Q: The target is the 8-oxo-dGTP pyrophosphatase MutT, a NUDIX enzyme from Devosiaceae.

Target sequence: MIEKVCALPYRETSSALEVLSFLHPLAGRQFVKGTLETYEQPAIGAERELREESGLSIAASPILLGRDVIGFPPVPWHFYAFETTDLPDVSNHWTEDGGGLLFSFFWHPLDRDLNGEWHPIFHQAYRTIRASLPLIVRSDDRA

Starting nanobody, numbered sequentially along the chain: QVQLQESGGGLVQPGGSLRLSCAASGTVTLNGLTGWYRQAPGKERELVASINFFDKTNYAESVEGRFTISRDNVKNTLYLQMNSLKPEDTAMYYCRDFDTDSWGQGTQVTVSS

Computed backbone of the complex, before any changes:
């Protein structure tokens, strides 16, 4: 059974809650996601995919946002948030894959819709992200 | 598990043409980001051409204007039309589906007089 993990580093700015995203030079705009490995725990898979695609190893423990069935064919996706501080507004990550690809990272504010530069599966994922992430941030405000 | 099969390679004279095919089976559909890579002896594997979900194509500078990537979603097949072939195009050619990280076995293209 194929399952996906989606790793969502987030930050608060004075104007919005933002989620780390990137421009894949061939595929367009994406959130970090990948296939869960056999017998891999989803939180571990999300950390692995984040490190592989962005180079980030984030000390904060991943927070489960939820699970949804996404795509065609539909498969389960596990969504994990990573609280971040002091990350740059833009950055690049070079992958060795296929002779090298440069991923260009940026922050997407949750109060903005995705546009047509994002594959439809990310529009589906965004509904879950946009609904879930503010709830975990709001619950932490009272600490 | 091999779900991608390349064909159409061979020996051709400079200036000639070949069409490579990559047939997908099983869970691989070739309707997302897919592409062709090549590897010449002693060189690193390089991306030659890609086509994404929106049918936007990308080409290596060395082949732009000579090679054309296309696909047939009914046949579940990816193509590379190679025109005006040069000796430096000699390589093993591989198709790839990026979504599943699947590769074919490769097909040899040799361009020599």
């Amino acid at each position: 059974m194929i399952e996906k993990v989606c790793a969502l580093p987030y930050r608060e700015t004075s104007s919005a809650l933002e989620v780390l995203s990137f421009l894949h030079p061939l595929a367009g705009r994406q959130f970090v996601k990948g296939t869960l490995e056999t017998y891999e725990q989803p939180a571990i898979g999300a950390e692995r995919e984040l490190r592989e695609e962005s180079g980030l190893s984030i000390a904060a423990s991943p927070i489960l946002l939820g699970r949804d069935v996404i795509g065609f064919p539909p498969v389960p996706w596990h969504f994990y948030a990573f609280e971040t501080t002091d990350l740059p507004d833009v950055s690049n990550h070079w992958t060795e894959d296929g002779g090298g690809l440069l991923f260009s990272f940026f922050w997407h504010p949750l109060d903005r819709d995705l546009n047509g530069e994002w594959h439809p599966i990310f529009h589906q994922a965004y509904r879950t992200i946009r609904a879930s992430l503010p709830l975990i941030v709001r619950s932490d405000d009272r600490a | 598990q091999v779900q991608l099969q390349e064909s159409g390679g061979g020996l051709v004279q400079p200036g000639g043409s070949l069409r490579l095919s990559c047939a997908a089976s099983g869970t691989v559909t070739l309707n997302g980001l897919t592409g062709w890579y090549r590897q010449a002896p002693g060189k690193e594997r390089e991306l030659v051409a890609s086509i994404n979900f929106f049918d936007k194509t990308n080409y290596a500078e060395s082949v732009e204007g000579r090679f054309t990537i296309s696909r047939d979603n009914v046949k579940n097949t990816l193509y590379l039309q190679m025109n005006s072939l040069k000796p430096e195009d000699t390589a093993m050619y591989y198709c790839r589906d990026f979504d599943t990280d699947s590769w074919g076995q490769g097909t040899q293209v040799t361009v020599s007089s």

A: Every structure and outcome here is a computational prediction, and none is an experimental measurement.

Q: What does D55G+N58D do in CDR2?

A: Predicted binding is much weaker. The binder's Asp55 has no lasting contact, while Asn58 rests against target Leu26. A charge beside that hydrophobic residue may be unfavorable, but the candidate cannot be placed reliably, so the cause is uncertain.

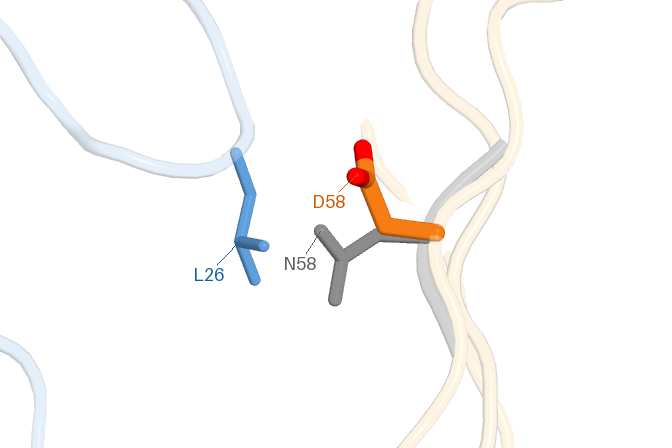
N58D near target Leu26, overlaid on the parent's pose, with the old side chain gray, the new one orange and target residues blue. Each close-up shows one of several predicted models, with close polar atoms joined by dashes; some don't hold up in repeat predictions, and the text doesn't count them.

Q: What about F53V, also in CDR2?

A: It ranks far lower, with no dependable binding mode. The parent's Phe53 lies against target His119 and Pro120, and valine probably lacks the reach and flat face to cover their rings.

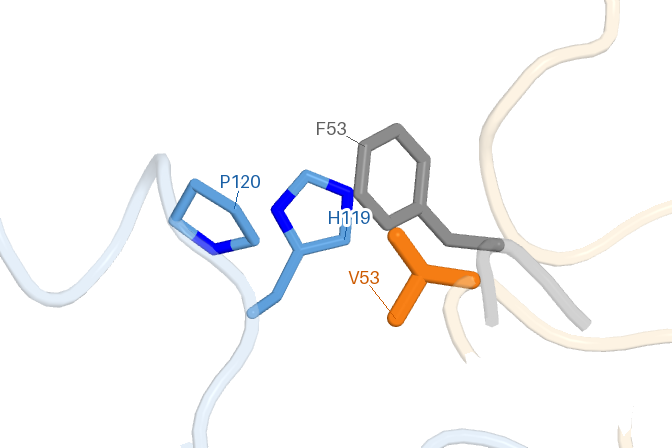
F53V with target His119 and Pro120.

Q: And F53I+F98I?

A: The pair is predicted to impair binding severely, leaving the complex ill-defined. Binder Phe98, in CDR3, only grazes target Leu26, so losing the Phe53 ring is the likelier cause: hydrophobicity alone may not suffice there.

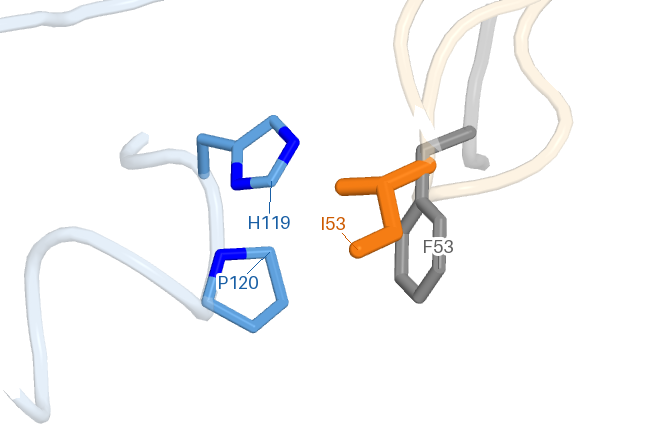
F53I with target His119 and Pro120.

Q: How does N58I+D99W fare?

A: Predicted binding is greatly reduced, and the binder's placement is unclear. The mutations replace Asn58, next to target Leu26, and CDR3's Asp99, which brushes target Lys4 and Lys33. Bulky tryptophan may suit those lysines less than an acid does.

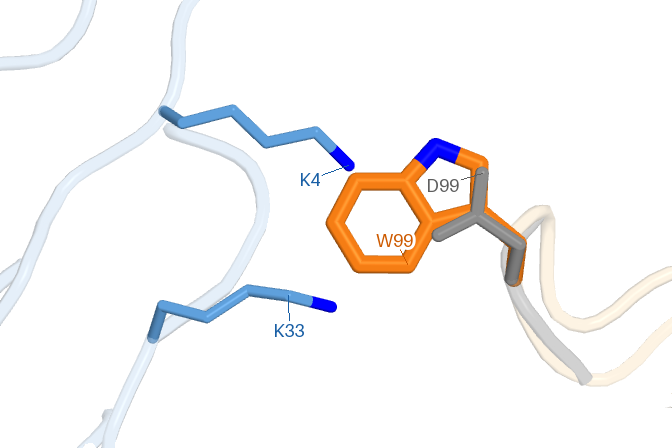
D99W near target Lys4 and Lys33, overlaid on the parent's pose.

Q: What happens with N31D+F54L?

A: This candidate ranks higher and becomes the parent sequence. In CDR1, Asn31 has no stable partner, whereas Asp31 just reaches target His119. In CDR2, Phe54 skims target Ala27 and Gly116 through His119, while Leu54 skims only Gly116. Binder Phe53 gains contact with target Trp118, perhaps because its smaller neighbor lets it settle, though neither mutation can be credited alone.

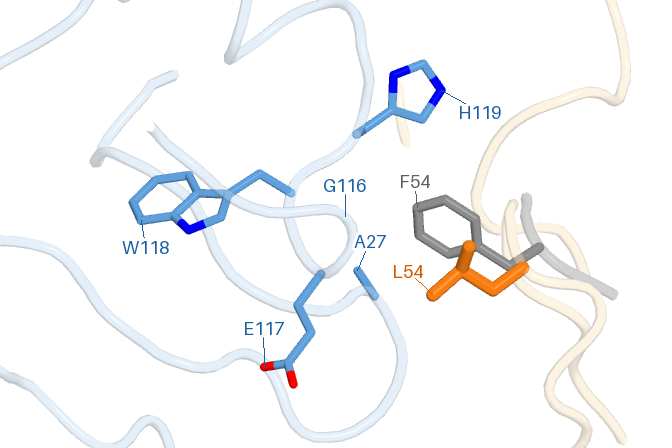
F54L with target Ala27 and Gly116 through His119.

Q: What does N58L+R96Y do?

A: It is predicted to bind far more weakly, with no trustworthy pose. Besides replacing Asn58 beside target Leu26, it removes the salt bridge from CDR3's Arg96 to target Asp97, which neutral tyrosine cannot supply.

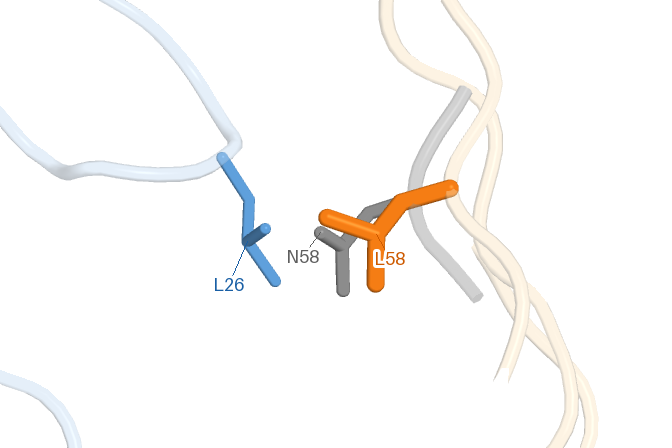
N58L with target Leu26.

Q: And F53Y+L54W?

A: It ranks far lower, and its orientation is unresolved. The parent's Phe53 lies along target Glu117 through Pro120, with Leu54 just reaching Gly116. An added hydroxyl and a large indole may crowd this stretch.

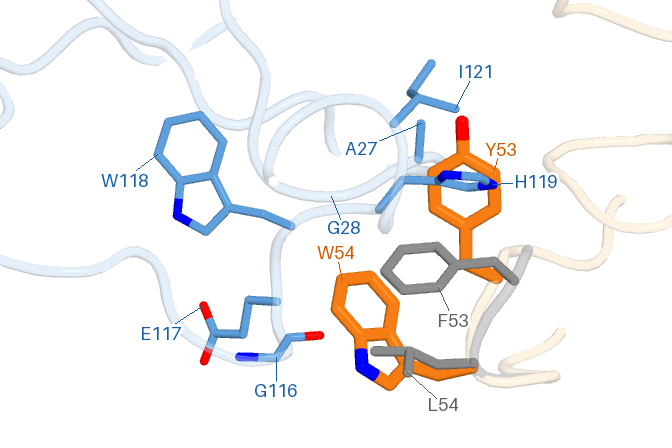
F53Y+L54W near target Gly116 through His119, overlaid on the parent's pose.

Q: How about F98Y+D101K in CDR3?

A: Predicted binding is reduced. Binder Phe98 only grazes target Asp97, while Tyr98 settles against target His24. Neither Asp101 nor Lys101 finds a steady partner. These contacts do not explain the decline.

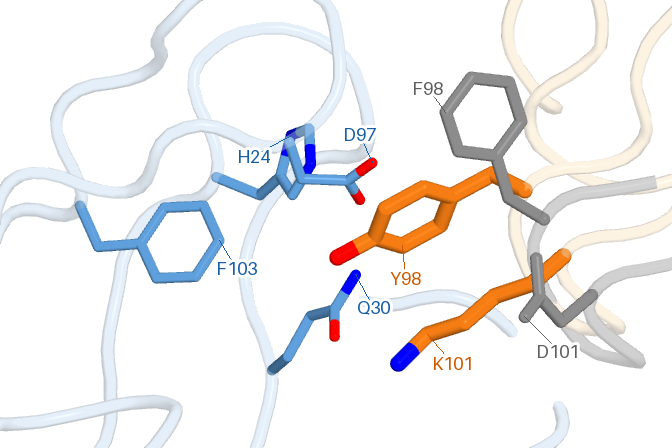
F98Y+D101K with target His24, Gln30, Asp97 and Phe103.

Q: What about G32L+D101K?

A: This pair is predicted to improve binding and is carried forward. In CDR1, Gly32 hardly reaches target His119, whereas Leu32 nestles against it and Ala27, plausibly filling a gap. Binder Asp31 now packs and hydrogen-bonds with His119, and Lys101 forms a salt bridge to target Glu49 that aspartate could not make. The mutations' separate shares are unknown.

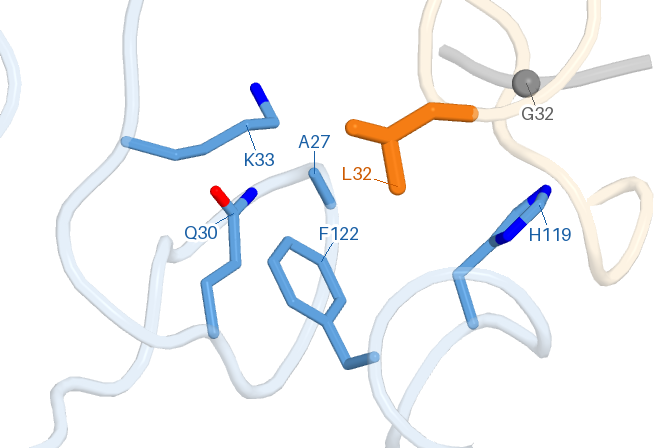
G32L with target Ala27, Gln30, Lys33, His119 and Phe122.

Q: What comes of L33F+N52Y?

A: Predicted binding is much weaker. Like CDR1's Leu33, Phe33 contacts target Leu26 and Ala27, and it adds His24. In CDR2, Asn52's hydrogen bond to the target's Leu26 backbone gives way to one from Tyr52 to the Ala27 backbone, with packing against Ala27 and His119. Binder Leu32 loses Ala27, suggesting that the larger rings disturb a snug fit.

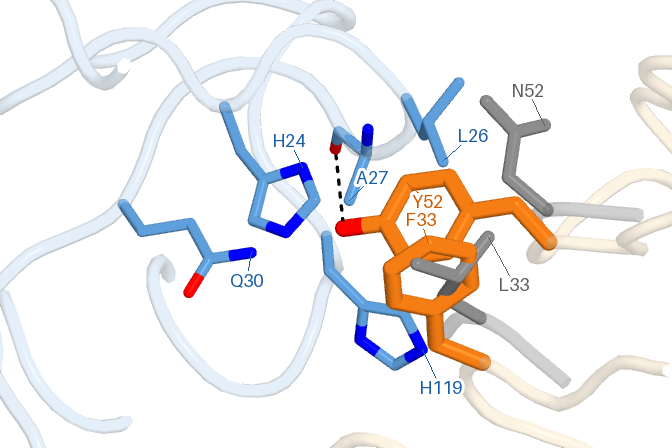
L33F+N52Y with target His24, Leu26, Ala27, Gln30 and His119.

Q: And R96Y+D99T?

A: It ranks far lower. In the parent, Arg96 forms a salt bridge with target Asp97, and Asp99 bridges to target Lys4 and Lys33. Tyr96 finds no lasting partner and Thr99 merely brushes Lys4, so lost charge pairing is the likely explanation.

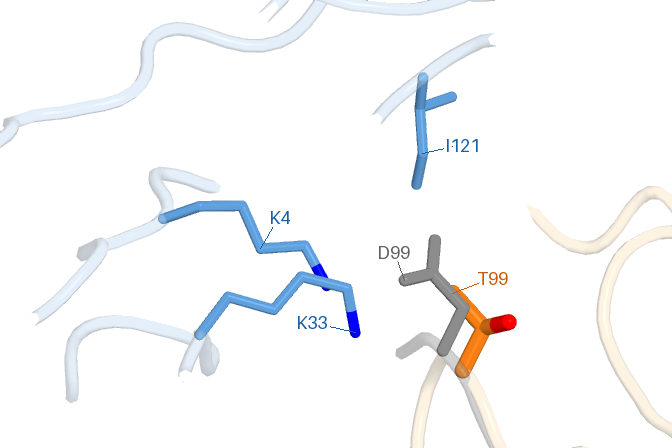
D99T with target Lys4, Lys33 and Ile121.

Q: How does S50H+F53Y compare?

A: Predicted binding is sharply reduced. In CDR2, His50 presses on target Leu26, which Ser50 only skims, but binder Asn58 loses that residue. Tyr53 hydrogen-bonds to the target backbone at Glu117 and His119 and keeps His119 packing, yet gives up Trp118 and Pro120. The new contacts apparently fail to repay those lost.

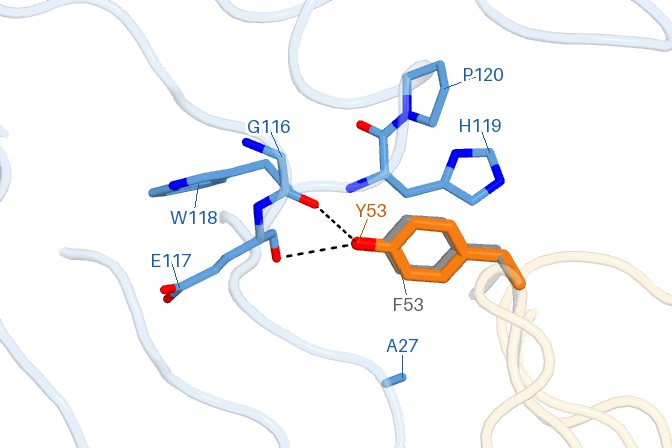
F53Y with target Ala27 and Gly116 through Pro120.

Q: What does F98Y do alone?

A: Predicted binding is stronger, making this the parent sequence. Binder Phe98 has no steady contact here, while Tyr98 lies against target His24, Ala27 and Gln30 and hydrogen-bonds to Gln30. The hydroxyl probably anchors the ring. The same mutation belonged to a lower-ranked pair before Leu32 was present, so context may matter.

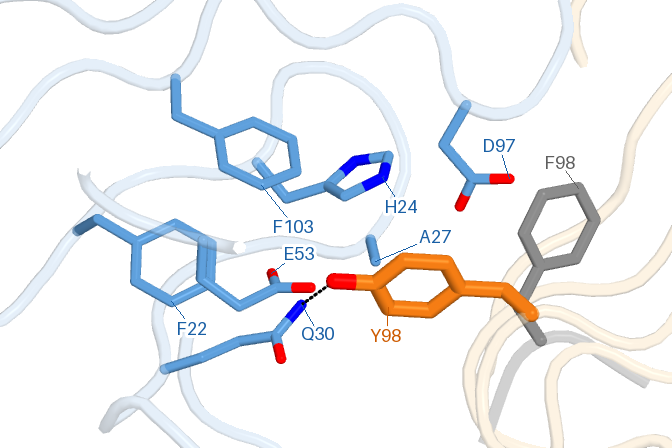
F98Y with nearby target residues, including His24, Ala27 and Gln30.

Q: And F53T+K101R?

A: It is predicted to bind much more weakly, and no reliable arrangement emerges. The parent's Lys101 now pairs with target Glu53, and arginine retains its charge. Threonine, however, removes the ring covering target Trp118 through Pro120, which seems the likelier problem.

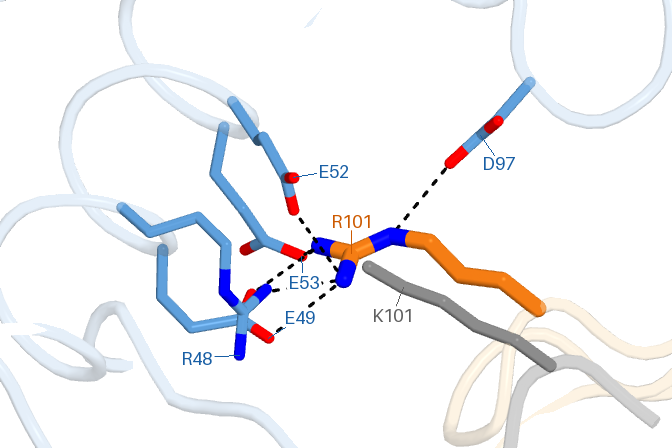
K101R with target Arg48, Glu49, Glu52, Glu53 and Asp97.

Q: What about D31E+D99E?

A: It ranks lower. Binder Glu99 keeps the salt bridges to target Lys4 and Lys33, but Glu31 loses Asp31's hydrogen bond and only grazes target His119. The extra methylene may carry the acid past its partner.

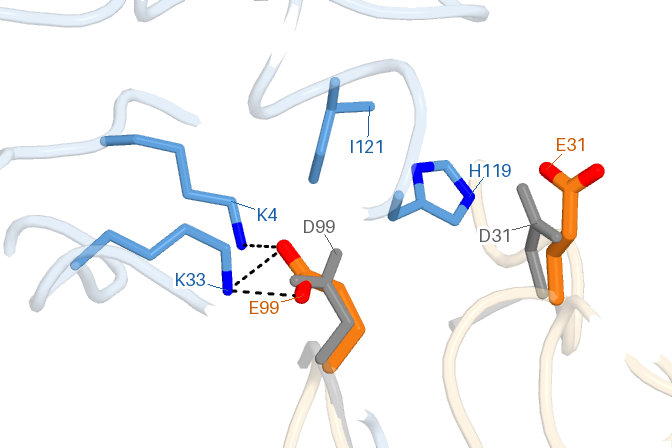
D31E+D99E with target Lys4, Lys33, His119 and Ile121.

Q: How does F53Y fare by itself?

A: It is predicted to impair binding. Binder Tyr53 keeps the packing against target Trp118, His119 and Pro120 and adds hydrogen bonds to the backbone of Gly116, Trp118 and His119. The contacts do not account for the loss, though burying a hydroxyl may cost more than those bonds return.

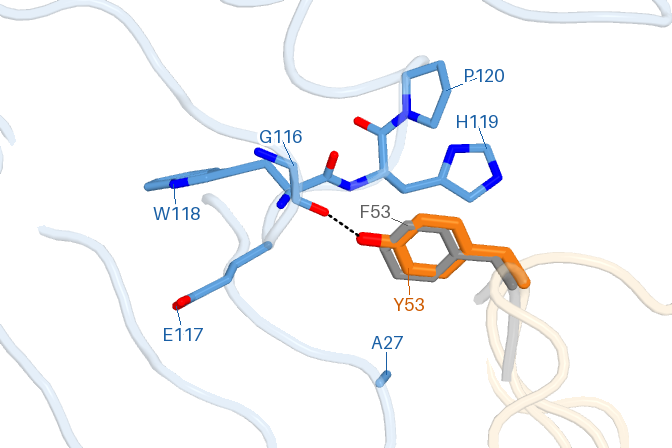
F53Y with target Ala27 and Gly116 through Pro120.

Q: What happens with F53H+L54Y?

A: Predicted binding is far weaker, with the binder's position uncertain. A smaller, polar ring may cover target Trp118 through Pro120 less well than Phe53, and Tyr54 adds bulk where leucine just reaches target Gly116.

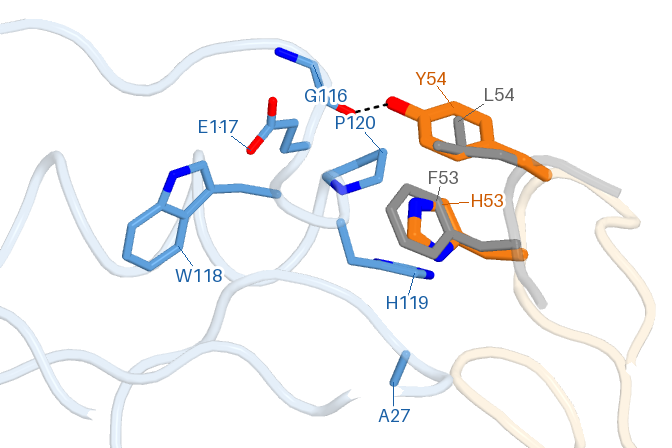
F53H+L54Y with target Ala27 and Gly116 through Pro120.

Q: And R96K+Y98M?

A: Predicted binding is reduced. Binder Lys96 preserves the salt bridge to target Asp97, but Met98 holds none of tyrosine's contacts with target His24, Ala27 and Gln30. Binder Thr27 also loses target Ile2. The missing ring and hydroxyl are the probable cause.

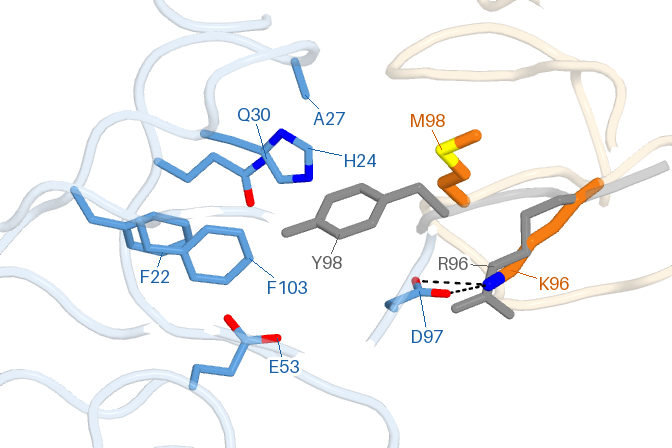
R96K+Y98M with nearby target residues, including His24, Ala27, Gln30 and Asp97.

Q: Which design is best overall?

A: The one carrying N31D+G32L+F54L+F98Y+D101K, which ranks far higher than the start and has a confidently predicted interface.

Final sequence: QVQLQESGGGLVQPGGSLRLSCAASGTVTLDLLTGWYRQAPGKERELVASINFLDKTNYAESVEGRFTISRDNVKNTLYLQMNSLKPEDTAMYYCRDYDTKSWGQGTQVTVSS

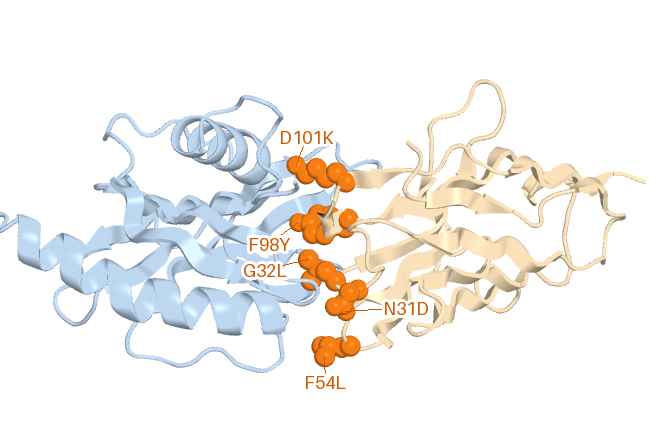
The final complex, with the target pale blue, the binder pale orange and the side chains that differ from the start as orange spheres.

Q: What does this target want from a binder?

A: Around target Trp118 through Pro120, the predictions favor phenylalanine at binder position 53, supported by a short acid at 31 and leucine at 32 against His119. Around target Leu26 and Ala27, they favor keeping binder Leu33, Asn52 and Asn58, with Tyr98 hydrogen-bonding to target Gln30. Binder Thr27 and framework Tyr37 add packing against target Ile2 and Gly98.

They also favor complementary CDR3 charges: Arg96 for target Asp97, Asp99 for target Lys4 and Lys33, and Lys101 for target Glu53.

They disfavor every tested replacement of Phe53, even tyrosine. Neutralizing binder positions 96 and 99, replacing Asn58, or putting larger rings at 33, 50, 52 and 54 also looks unfavorable, although that evidence comes only from paired mutations.